Reading the surface of a bacterial deaminase, one replacement at a time

Let's begin with an arginine. It sits on a strand of the target, in the middle of the site we care about, and its long, positively charged side chain faces the binder. A binder that covers this patch has to answer that charge somehow. The target is a bacterial nucleoside deaminase, and the binder is a small helical protein of 85 residues.

Here is the target: MSTPAGARDHEPFIRAAIQEAAAAQEAGNPPFGAVLVGPDGAVMERAANTEAETGDCTGHAETNLVRVATQRHGDETLRDATLYASTEPCAMCAGAIFWARIGRVVFGLRAERLYEMKGNAGRQLSLSCREVLDRGNHAVAVVGPVLEDEAAAVFEEGGQ

And here is the starting design: MSEERRIPIFKDYLEKMYEQLLYPESYPPSPQSLLKIYKAAKEALDNLSEELKEKYKKDGTTKEYFEALEEILRENGLLEEEKKQ

Modelled complex:
């Protein structure tokens, strides 16, 4: 399969999302981050999880990002944008991505791997973001995992 | 929308098609998501000038991606038989 000319390298943007996740963790939040990147490669928005900080259970990185992005950018711009998430979006965030008209989501760590790393403890919403987005009436491309081991490392805090 | 803006939109869909065709077996795209990307890519191609449409139809990479997606979609009953006329 031939590689298209000028194909985007997703790794730097996944690393940027991982940096947002690390910042969330330093602030006492769950370690999830996201960045929004335009077709020209410019970072348009950044967001991190704010759940512990605000007490808002919907304060996921992707949902926080969508809330800001849809207030600042039009549908055409967002359709051509890519949301990079340190971890595969949950079903709630997939819905937010759909309603935002964002045309592509790229993620680092798969949700199932994260659940396994946590010993399958706590709340798990097993409906994948691809399953959610498949039910929509416009396309959202899903790409991942990308740099999965690096993305997973933020959850290994306290390890050696 | 100007021609200058239509070219990047089409190229973006070429990239999306490529990414879905080479996705790891552990997270394969669904036929429904492929159909939506295919239709959007075809519309973006059809919106180009006749000169640009001819250029990309002769492009081996563009042909490869459309043919691969079309094969998958036909195997899943999501595309009609090709027109003969």
């Amino acid at each position: 399969m031939s590689t298209p000319a000028g194909a985007r390298d997703h790794e730097p943007f996944i690393r940027a999302a991982i940096q947002e996740a690390a910042a969330a963790q330093e602030a006492g939040n769950p370690p999830f981050g996201a960045v929004l990147v335009g077709p020209d490669g410019a970072v348009m928005e950044r967001a991190a999880n704010t759940e512990a900080e605000t007490g808002d259970c919907t304060g996921h990185a992707e949902t926080n990002l969508v809330r800001v992005a849809t207030q600042r950018h039009g549908d055409e711009t967002l359709r051509d944008a890519t949301l990079y998430a340190s971890t595969e979006p949950c079903a709630m965030c997939a819905g937010a991505i759909f309603w935002a008209r964002i045309g592509r989501v790229v993620f680092g760590l798969r949700a199932e791997r994260l659940y396994e790393m946590k010993g399958n403890a706590g709340r798990q919403l097993s409906l994948s973001c691809r399953e959610v987005l498949d039910r929509g009436n416009h396309a959202v491309a899903v790409v991942g995992p990308v740099l999965e081991d690096e993305a997973a490392a933020v959850f290994e805090e306290g390890g050696q | 929308m100007s021609e200058e803006r239509r070219i990047p939109i089409f190229k973006d869909y070429l990239e999306k098609m490529y990414e879905q065709l080479l996705y790891p077996e552990s997270y394969p795209p669904s036929p429904q998501s492929l159909l939506k990307i295919y239709k959007a890519a075809k519309e973006a191609l059809d919106n180009l000038s006749e000169e640009l449409k001819e250029k990309y139809k002769k492009d081996g990479t563009t042909k490869e991606y459309f043919e691969a997606l079309e094969e998958i979609l036909r195997e899943n009953g999501l595309l009609e038989e090709e027109k003969k006329q």

The arginine is target Arg104. In the starting design, two glutamates on the binder's first helix, Glu15 and Glu19, form salt bridges with it. Further along that helix, binder Tyr18, Leu21 and Leu22 cover the target's flexible start, around Met1. Binder Tyr27, in a loop, meets target Glu88, Phe107 and Arg130, and binder Lys36, on the second helix, hydrogen-bonds to the backbone of target Leu133, Asp134 and Gly136.

Everything here, structures and outcomes alike, comes from computation; nobody has yet tested any of it at the bench. At each step we change the incumbent, meaning the best design so far, and ask whether the model prefers the result.

The first step makes three replacements: Lys16→Gln, Ser30→Trp and Lys36→Leu. Together they are predicted to destabilize the complex badly, so the incumbent stays. Lys16 lies along target Arg104 and Ala141, Ser30 hydrogen-bonds to target Asp134, and Lys36 has its backbone hydrogen bonds. The model finds no reliable placement for the variant. Leucine cannot make Lys36's hydrogen bonds, which may contribute, but the three changes can't be separated.

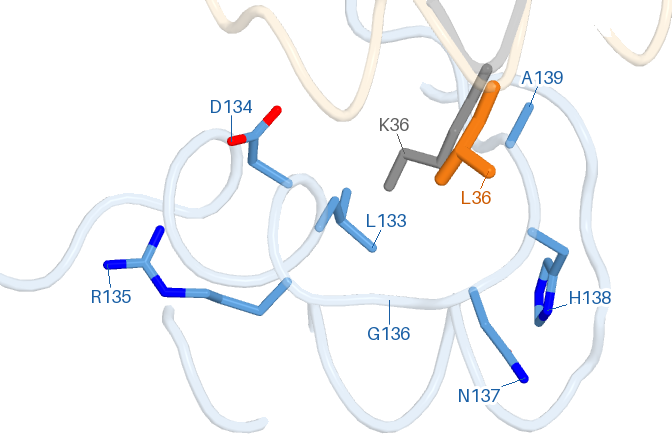
Close-up of Lys36→Leu, with the old side chain in gray, the new one in orange, and target residues including Leu133, Asp134 and Gly136 in blue. Each close-up shows one of several predicted models, with close polar atoms joined by dashes; the discussion ignores those that don't recur across predictions.

Next, from the same incumbent, come Lys16→Tyr, Ser30→Asp and Tyr65→Gly. This trio is predicted to be very harmful, and none of it is kept. Tyr65, on the fourth helix, covers target Met1, Ser2 and Pro4 and hydrogen-bonds to the backbone of Ser2. Glycine has no side chain to do that, a likely part of the problem. Again the variant has no dependable pose, and the blame can't be divided.

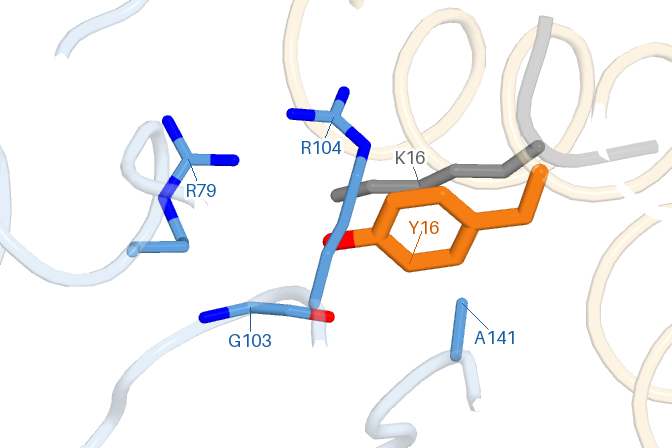
Close-up of Lys16→Tyr, with target residues Arg79, Gly103, Arg104 and Ala141.

Now a single replacement, Glu15→Arg. Predicted affinity decreases sharply, and the glutamate stays. Glu15 pairs with target Arg104, hydrogen-bonds to the backbone of Arg8 and rests against Ala7. Arginine reverses the charge in a neighborhood that already holds two target arginines, so repulsion is the probable reason. The model no longer places the binder with any confidence.

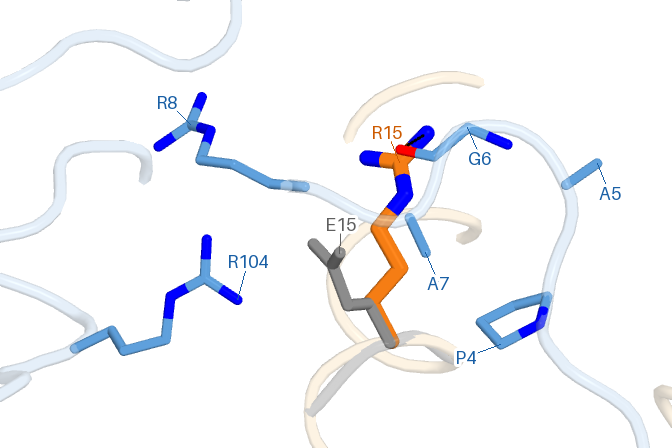
Close-up of Glu15→Arg, with target residues including Ala7, Arg8 and Arg104.

One turn further along the helix, the next step tries Glu19→Val. It is predicted to weaken binding greatly, and the incumbent is unchanged. Glu19 hydrogen-bonds to target His10, forms a salt bridge with Arg104 and lies against Val143. Valine might suit Val143, but it has neither charge nor polarity to offer the other two, and that probably matters more. No trustworthy pose comes out.

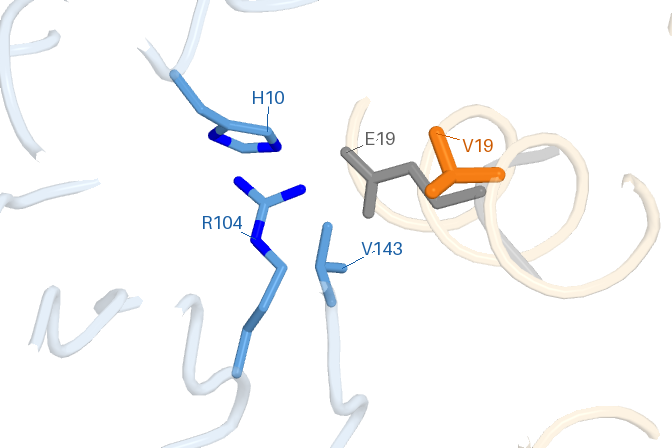
Close-up of Glu19→Val, laid onto the earlier design's pose, with target residues His10, Arg104 and Val143.

The same position returns in a group: Glu19→Thr, Tyr23→Val and Ser30→Tyr. The model predicts a large loss of affinity, and all three are dropped. Threonine is polar but uncharged, so it cannot replace the salt bridge to target Arg104. Tyr23 has only a glancing contact with target Val143, while Ser30 has its bond to Asp134. With the pose unresolved, the share of each change stays unknown.

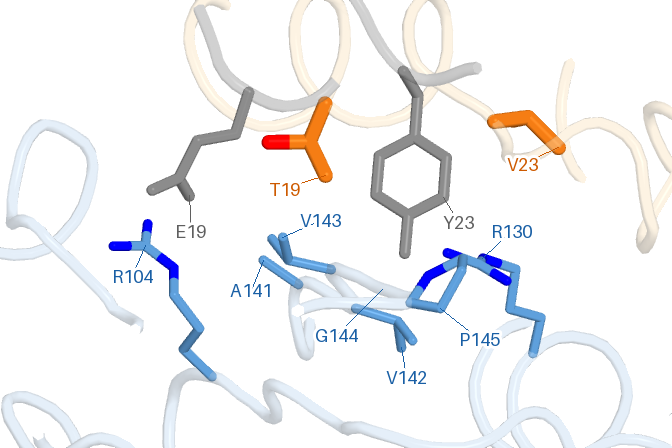
Close-up of Glu19→Thr and Tyr23→Val, with target residues including Arg104, Val143 and Gly144.

Then Gln20→Asp, alone. This is predicted to be strongly harmful, and Gln20 remains. Its side chain hydrogen-bonds to target Arg130 and to the backbone of Val142. A negative charge near an arginine would normally be welcome, so charge does not explain the result. Aspartate is shorter, and perhaps it cannot serve both partners; the model offers no firm pose that would tell us.

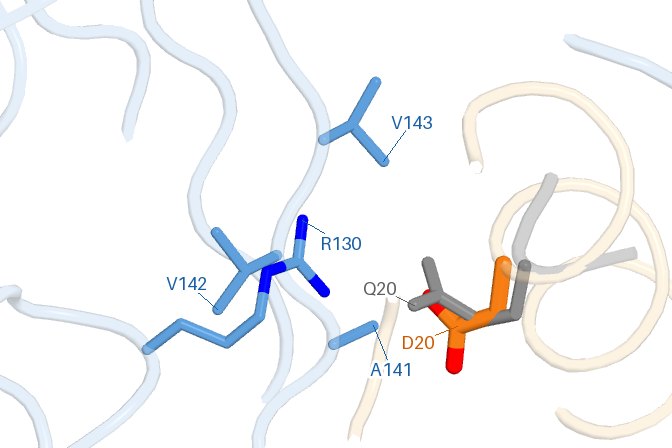
Close-up of Gln20→Asp, with target residues Arg130, Ala141, Val142 and Val143.

Back to the second glutamate, with Glu19→Asn. Predicted affinity drops a long way here too, and the incumbent holds. Asparagine is polar and could still hydrogen-bond, but it is neutral. Losing the charge opposite target Arg104 is the reading that fits valine, threonine and asparagine alike, though once more no confident placement is available to confirm it.

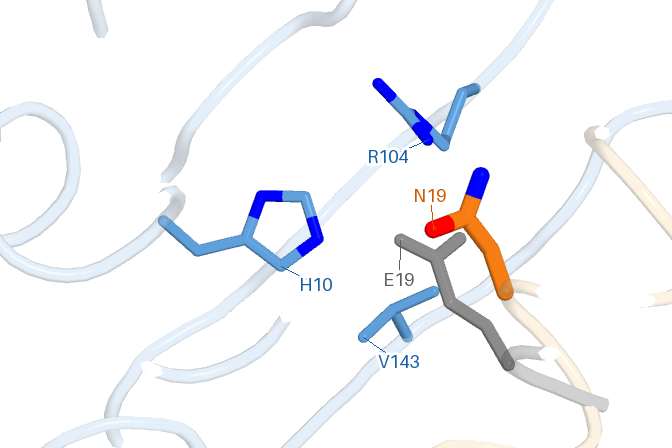
Close-up of Glu19→Asn, with target residues His10, Arg104 and Val143.

The next step combines Leu22→Ile, Tyr23→Phe and Glu64→Lys. Together they are predicted to strengthen binding, a plain gain, and all three are carried forward. Ile22 still covers target Met1, as Leu22 did. Phe23 has no steady target contact. Lys64 gives up Glu64's hydrogen bonds to Ser2 and only grazes Met1, and the salt bridge between binder Arg5 and target Glu76 goes as well. Elsewhere, binder Pro24 now meets target Pro145, while Ser26 and Tyr27 settle against Arg110. Those new loop contacts may explain the gain, but which replacement brings them is not clear.

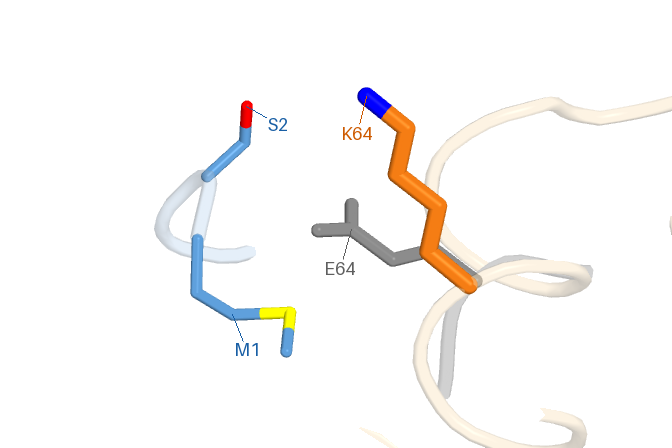
Close-up of Glu64→Lys, with target residues Met1 and Ser2.

From this new incumbent, one of the three is undone: Phe23→Tyr. The change is predicted to be harmful, plainly though not drastically, and Phe23 stays. So phenylalanine does contribute in this setting. The contacts don't say why, since neither side chain holds a steady contact with the target.

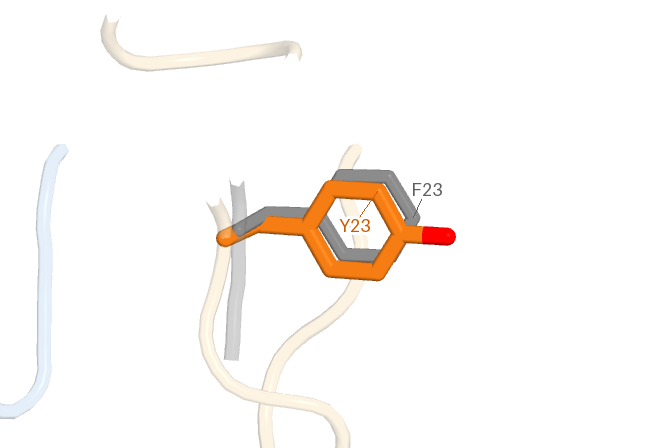
Close-up of Phe23→Tyr, with no target residue near enough to be drawn.

Now to the first helix again, and Tyr18→Pro. The replacement is predicted to destabilize the complex severely, and it is rejected. Tyr18 spreads over target Met1, Ser2, Thr3 and Pro4 and hydrogen-bonds to Thr3. Proline fits poorly inside a helix, so the damage may reach well beyond the lost ring. The model cannot settle on a pose.

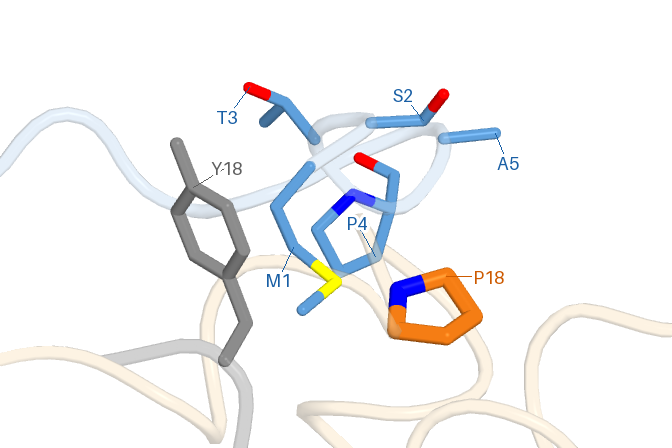
Close-up of Tyr18→Pro, laid onto the earlier design's pose, with target residues including Met1, Thr3 and Pro4.

Three replacements follow together: Phe23→Tyr, Ser26→Lys and Leu52→Gln. They are predicted to weaken binding by a wide margin, and none is adopted. Lys26 loses Ser26's contact with target Arg110, Ile22 lets go of Met1, and Tyr27 loses Glu88. Leu52 never touches the target. We have seen that Phe23→Tyr alone costs something, but this loss is larger, so the other two, or the combination, must add to it.

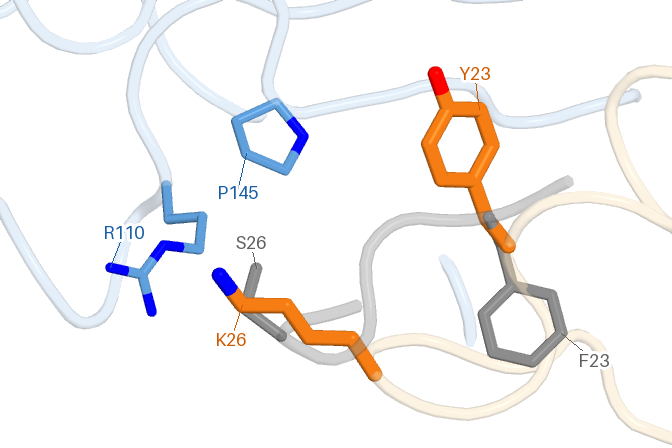
Close-up of Ser26→Lys and Phe23→Tyr, with target residues Arg110 and Pro145.

Conveniently, the next step isolates Ser26→Lys. On its own it is predicted to be very harmful, and serine is retained. The lysine now sits near target Arg110, positive beside positive, and repulsion is the natural inference. Nearby, Pro24 loses Pro145 and Tyr27 loses Val142. This replacement probably accounts for much of the previous loss, while Leu52→Gln remains unjudged.

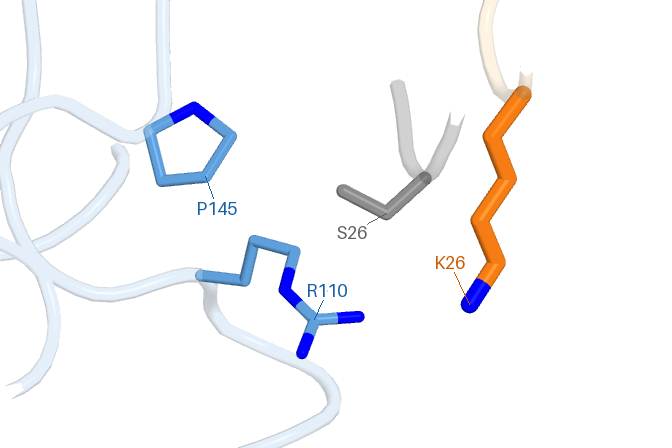
Close-up of Ser26→Lys alone, with target residues Arg110 and Pro145.

Another trio: Glu15→Asp, Glu19→Pro and Ser26→Ala. Predicted affinity falls heavily, and the incumbent is kept. Aspartate preserves the charge at position 15 but is shorter. Proline at 19 removes the charge facing target Arg104 and is awkward in a helix, which makes it a reasonable suspect. Without a reliable pose or single variants, it is no more than that.

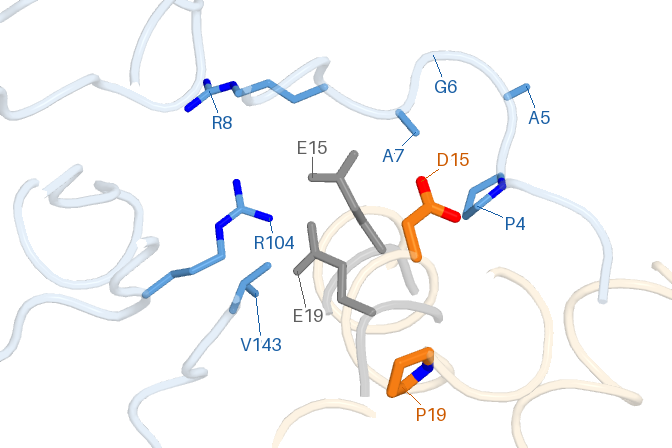
Close-up of Glu15→Asp and Glu19→Pro, laid onto the earlier design's pose, with target residues including Arg8, Arg104 and Val143.

The next replacement is Ile22→Lys. It is predicted to destabilize the complex strongly, so isoleucine stays. Ile22 covers target Met1; the lysine finds no steady partner. The loop contacts go too: Pro24 with Pro145, and Ser26 and Tyr27 with Arg110. A charged side chain is likely a poor match for greasy Met1.

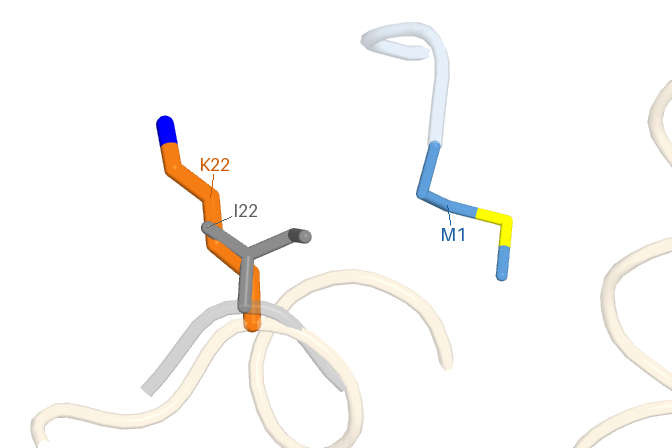
Close-up of Ile22→Lys, with target residue Met1.

Then come Ile9→Asn, Gln20→Leu and Ser33→Asn. As a set they are predicted to be severely harmful, and they go no further. Ile9 only brushes target Asp80, and Ser33 has light contact with Arg130 and Asp134. Gln20 hydrogen-bonds to the backbone of Val142, which leucine's nonpolar side chain cannot do. That is a plausible cause, but the set has no dependable pose and can't be untangled.

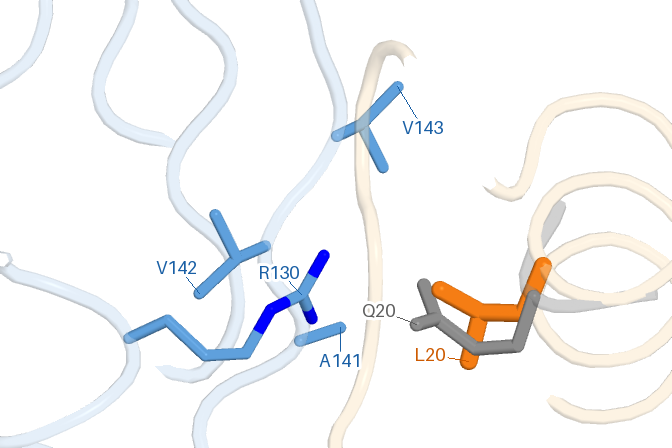
Close-up of Gln20→Leu, laid onto the earlier design's pose, with target residues Arg130, Ala141, Val142 and Val143.

Near the start of the first helix, the next step tries Pro8→Phe. It is predicted to strengthen binding by a large margin, and Phe8 joins the incumbent. Pro8 touches nothing on the target; Phe8 lies against Pro39 and Asp80. The bigger, aromatic side chain probably gains by covering Pro39. Lys16 also picks up a hydrogen bond to the backbone of Gly103, and Ser33 one to Arg130, while Tyr27 loses Val142.

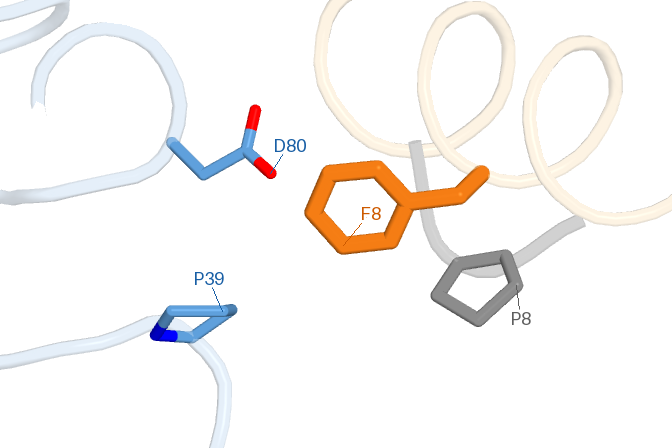
Close-up of Pro8→Phe, with target residues Pro39 and Asp80.

On that background come Glu15→Gln, Phe23→Trp and Tyr65→Asn. The trio is predicted to weaken binding greatly, and the incumbent stands. Trp23 does gain contacts, with target Val143, Gly144 and Val146. But neutral Gln15 loses the salt bridge to Arg104, Asn65 leaves the target altogether, and Tyr18 lets go of Met1 and Thr3. The losses seem to outweigh the gains, though no single change can be blamed.

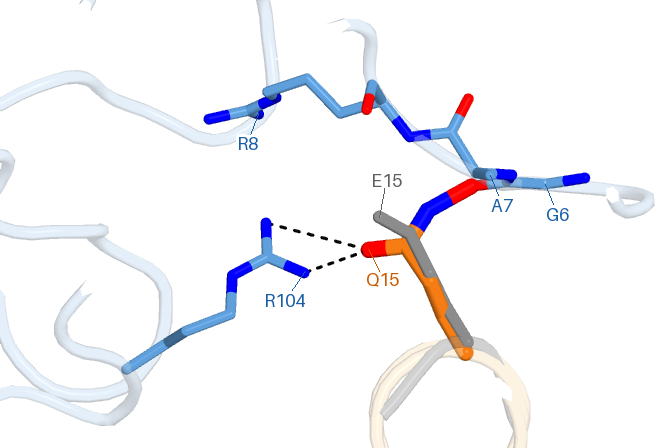
Close-up of Glu15→Gln, with target residues Gly6, Ala7, Arg8 and Arg104.

That leaves the design with Phe8, Ile22, Phe23 and Lys64 as the overall best, predicted to bind far more strongly than the starting one.

Its sequence: MSEERRIFIFKDYLEKMYEQLIFPESYPPSPQSLLKIYKAAKEALDNLSEELKEKYKKDGTTKKYFEALEEILRENGLLEEEKKQ

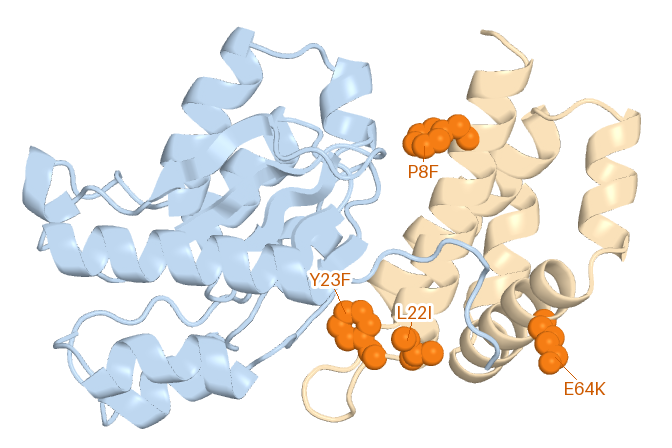
The whole final complex, target in pale blue and binder in pale orange, with the side chains that differ from the start as orange spheres.

So what does this target want from a binder? The predictions favor negative charge facing Arg104. At position 19 glutamate is the clear preference: valine and asparagine each fail alone, and threonine and proline fail in company. At 15, arginine is strongly disfavored; aspartate and glutamine appear only within losing groups, so the case against them is weaker.

Around target Met1, they favor nonpolar side chains at 21 and 22, with lysine at 22 to be avoided. Tyrosines at 18 and 65 cover the same flexible stretch, and proline at 18 is best avoided. At 8, a large aromatic reaching Pro39 is the strongest single gain we have seen. At 20, glutamine is favored over aspartate, and leucine is doubtful.

In the loop, keep position 26 small and uncharged, since lysine there faces Arg110; alanine is unresolved. Phenylalanine beats tyrosine at 23, for reasons the contacts don't show. Lysine at 64 is acceptable in the winning set, but its own effect is unknown. Lys16, Ser30 and Lys36 make useful-looking contacts, yet they have been changed only in groups, so keeping them is the cautious choice, not a proven need.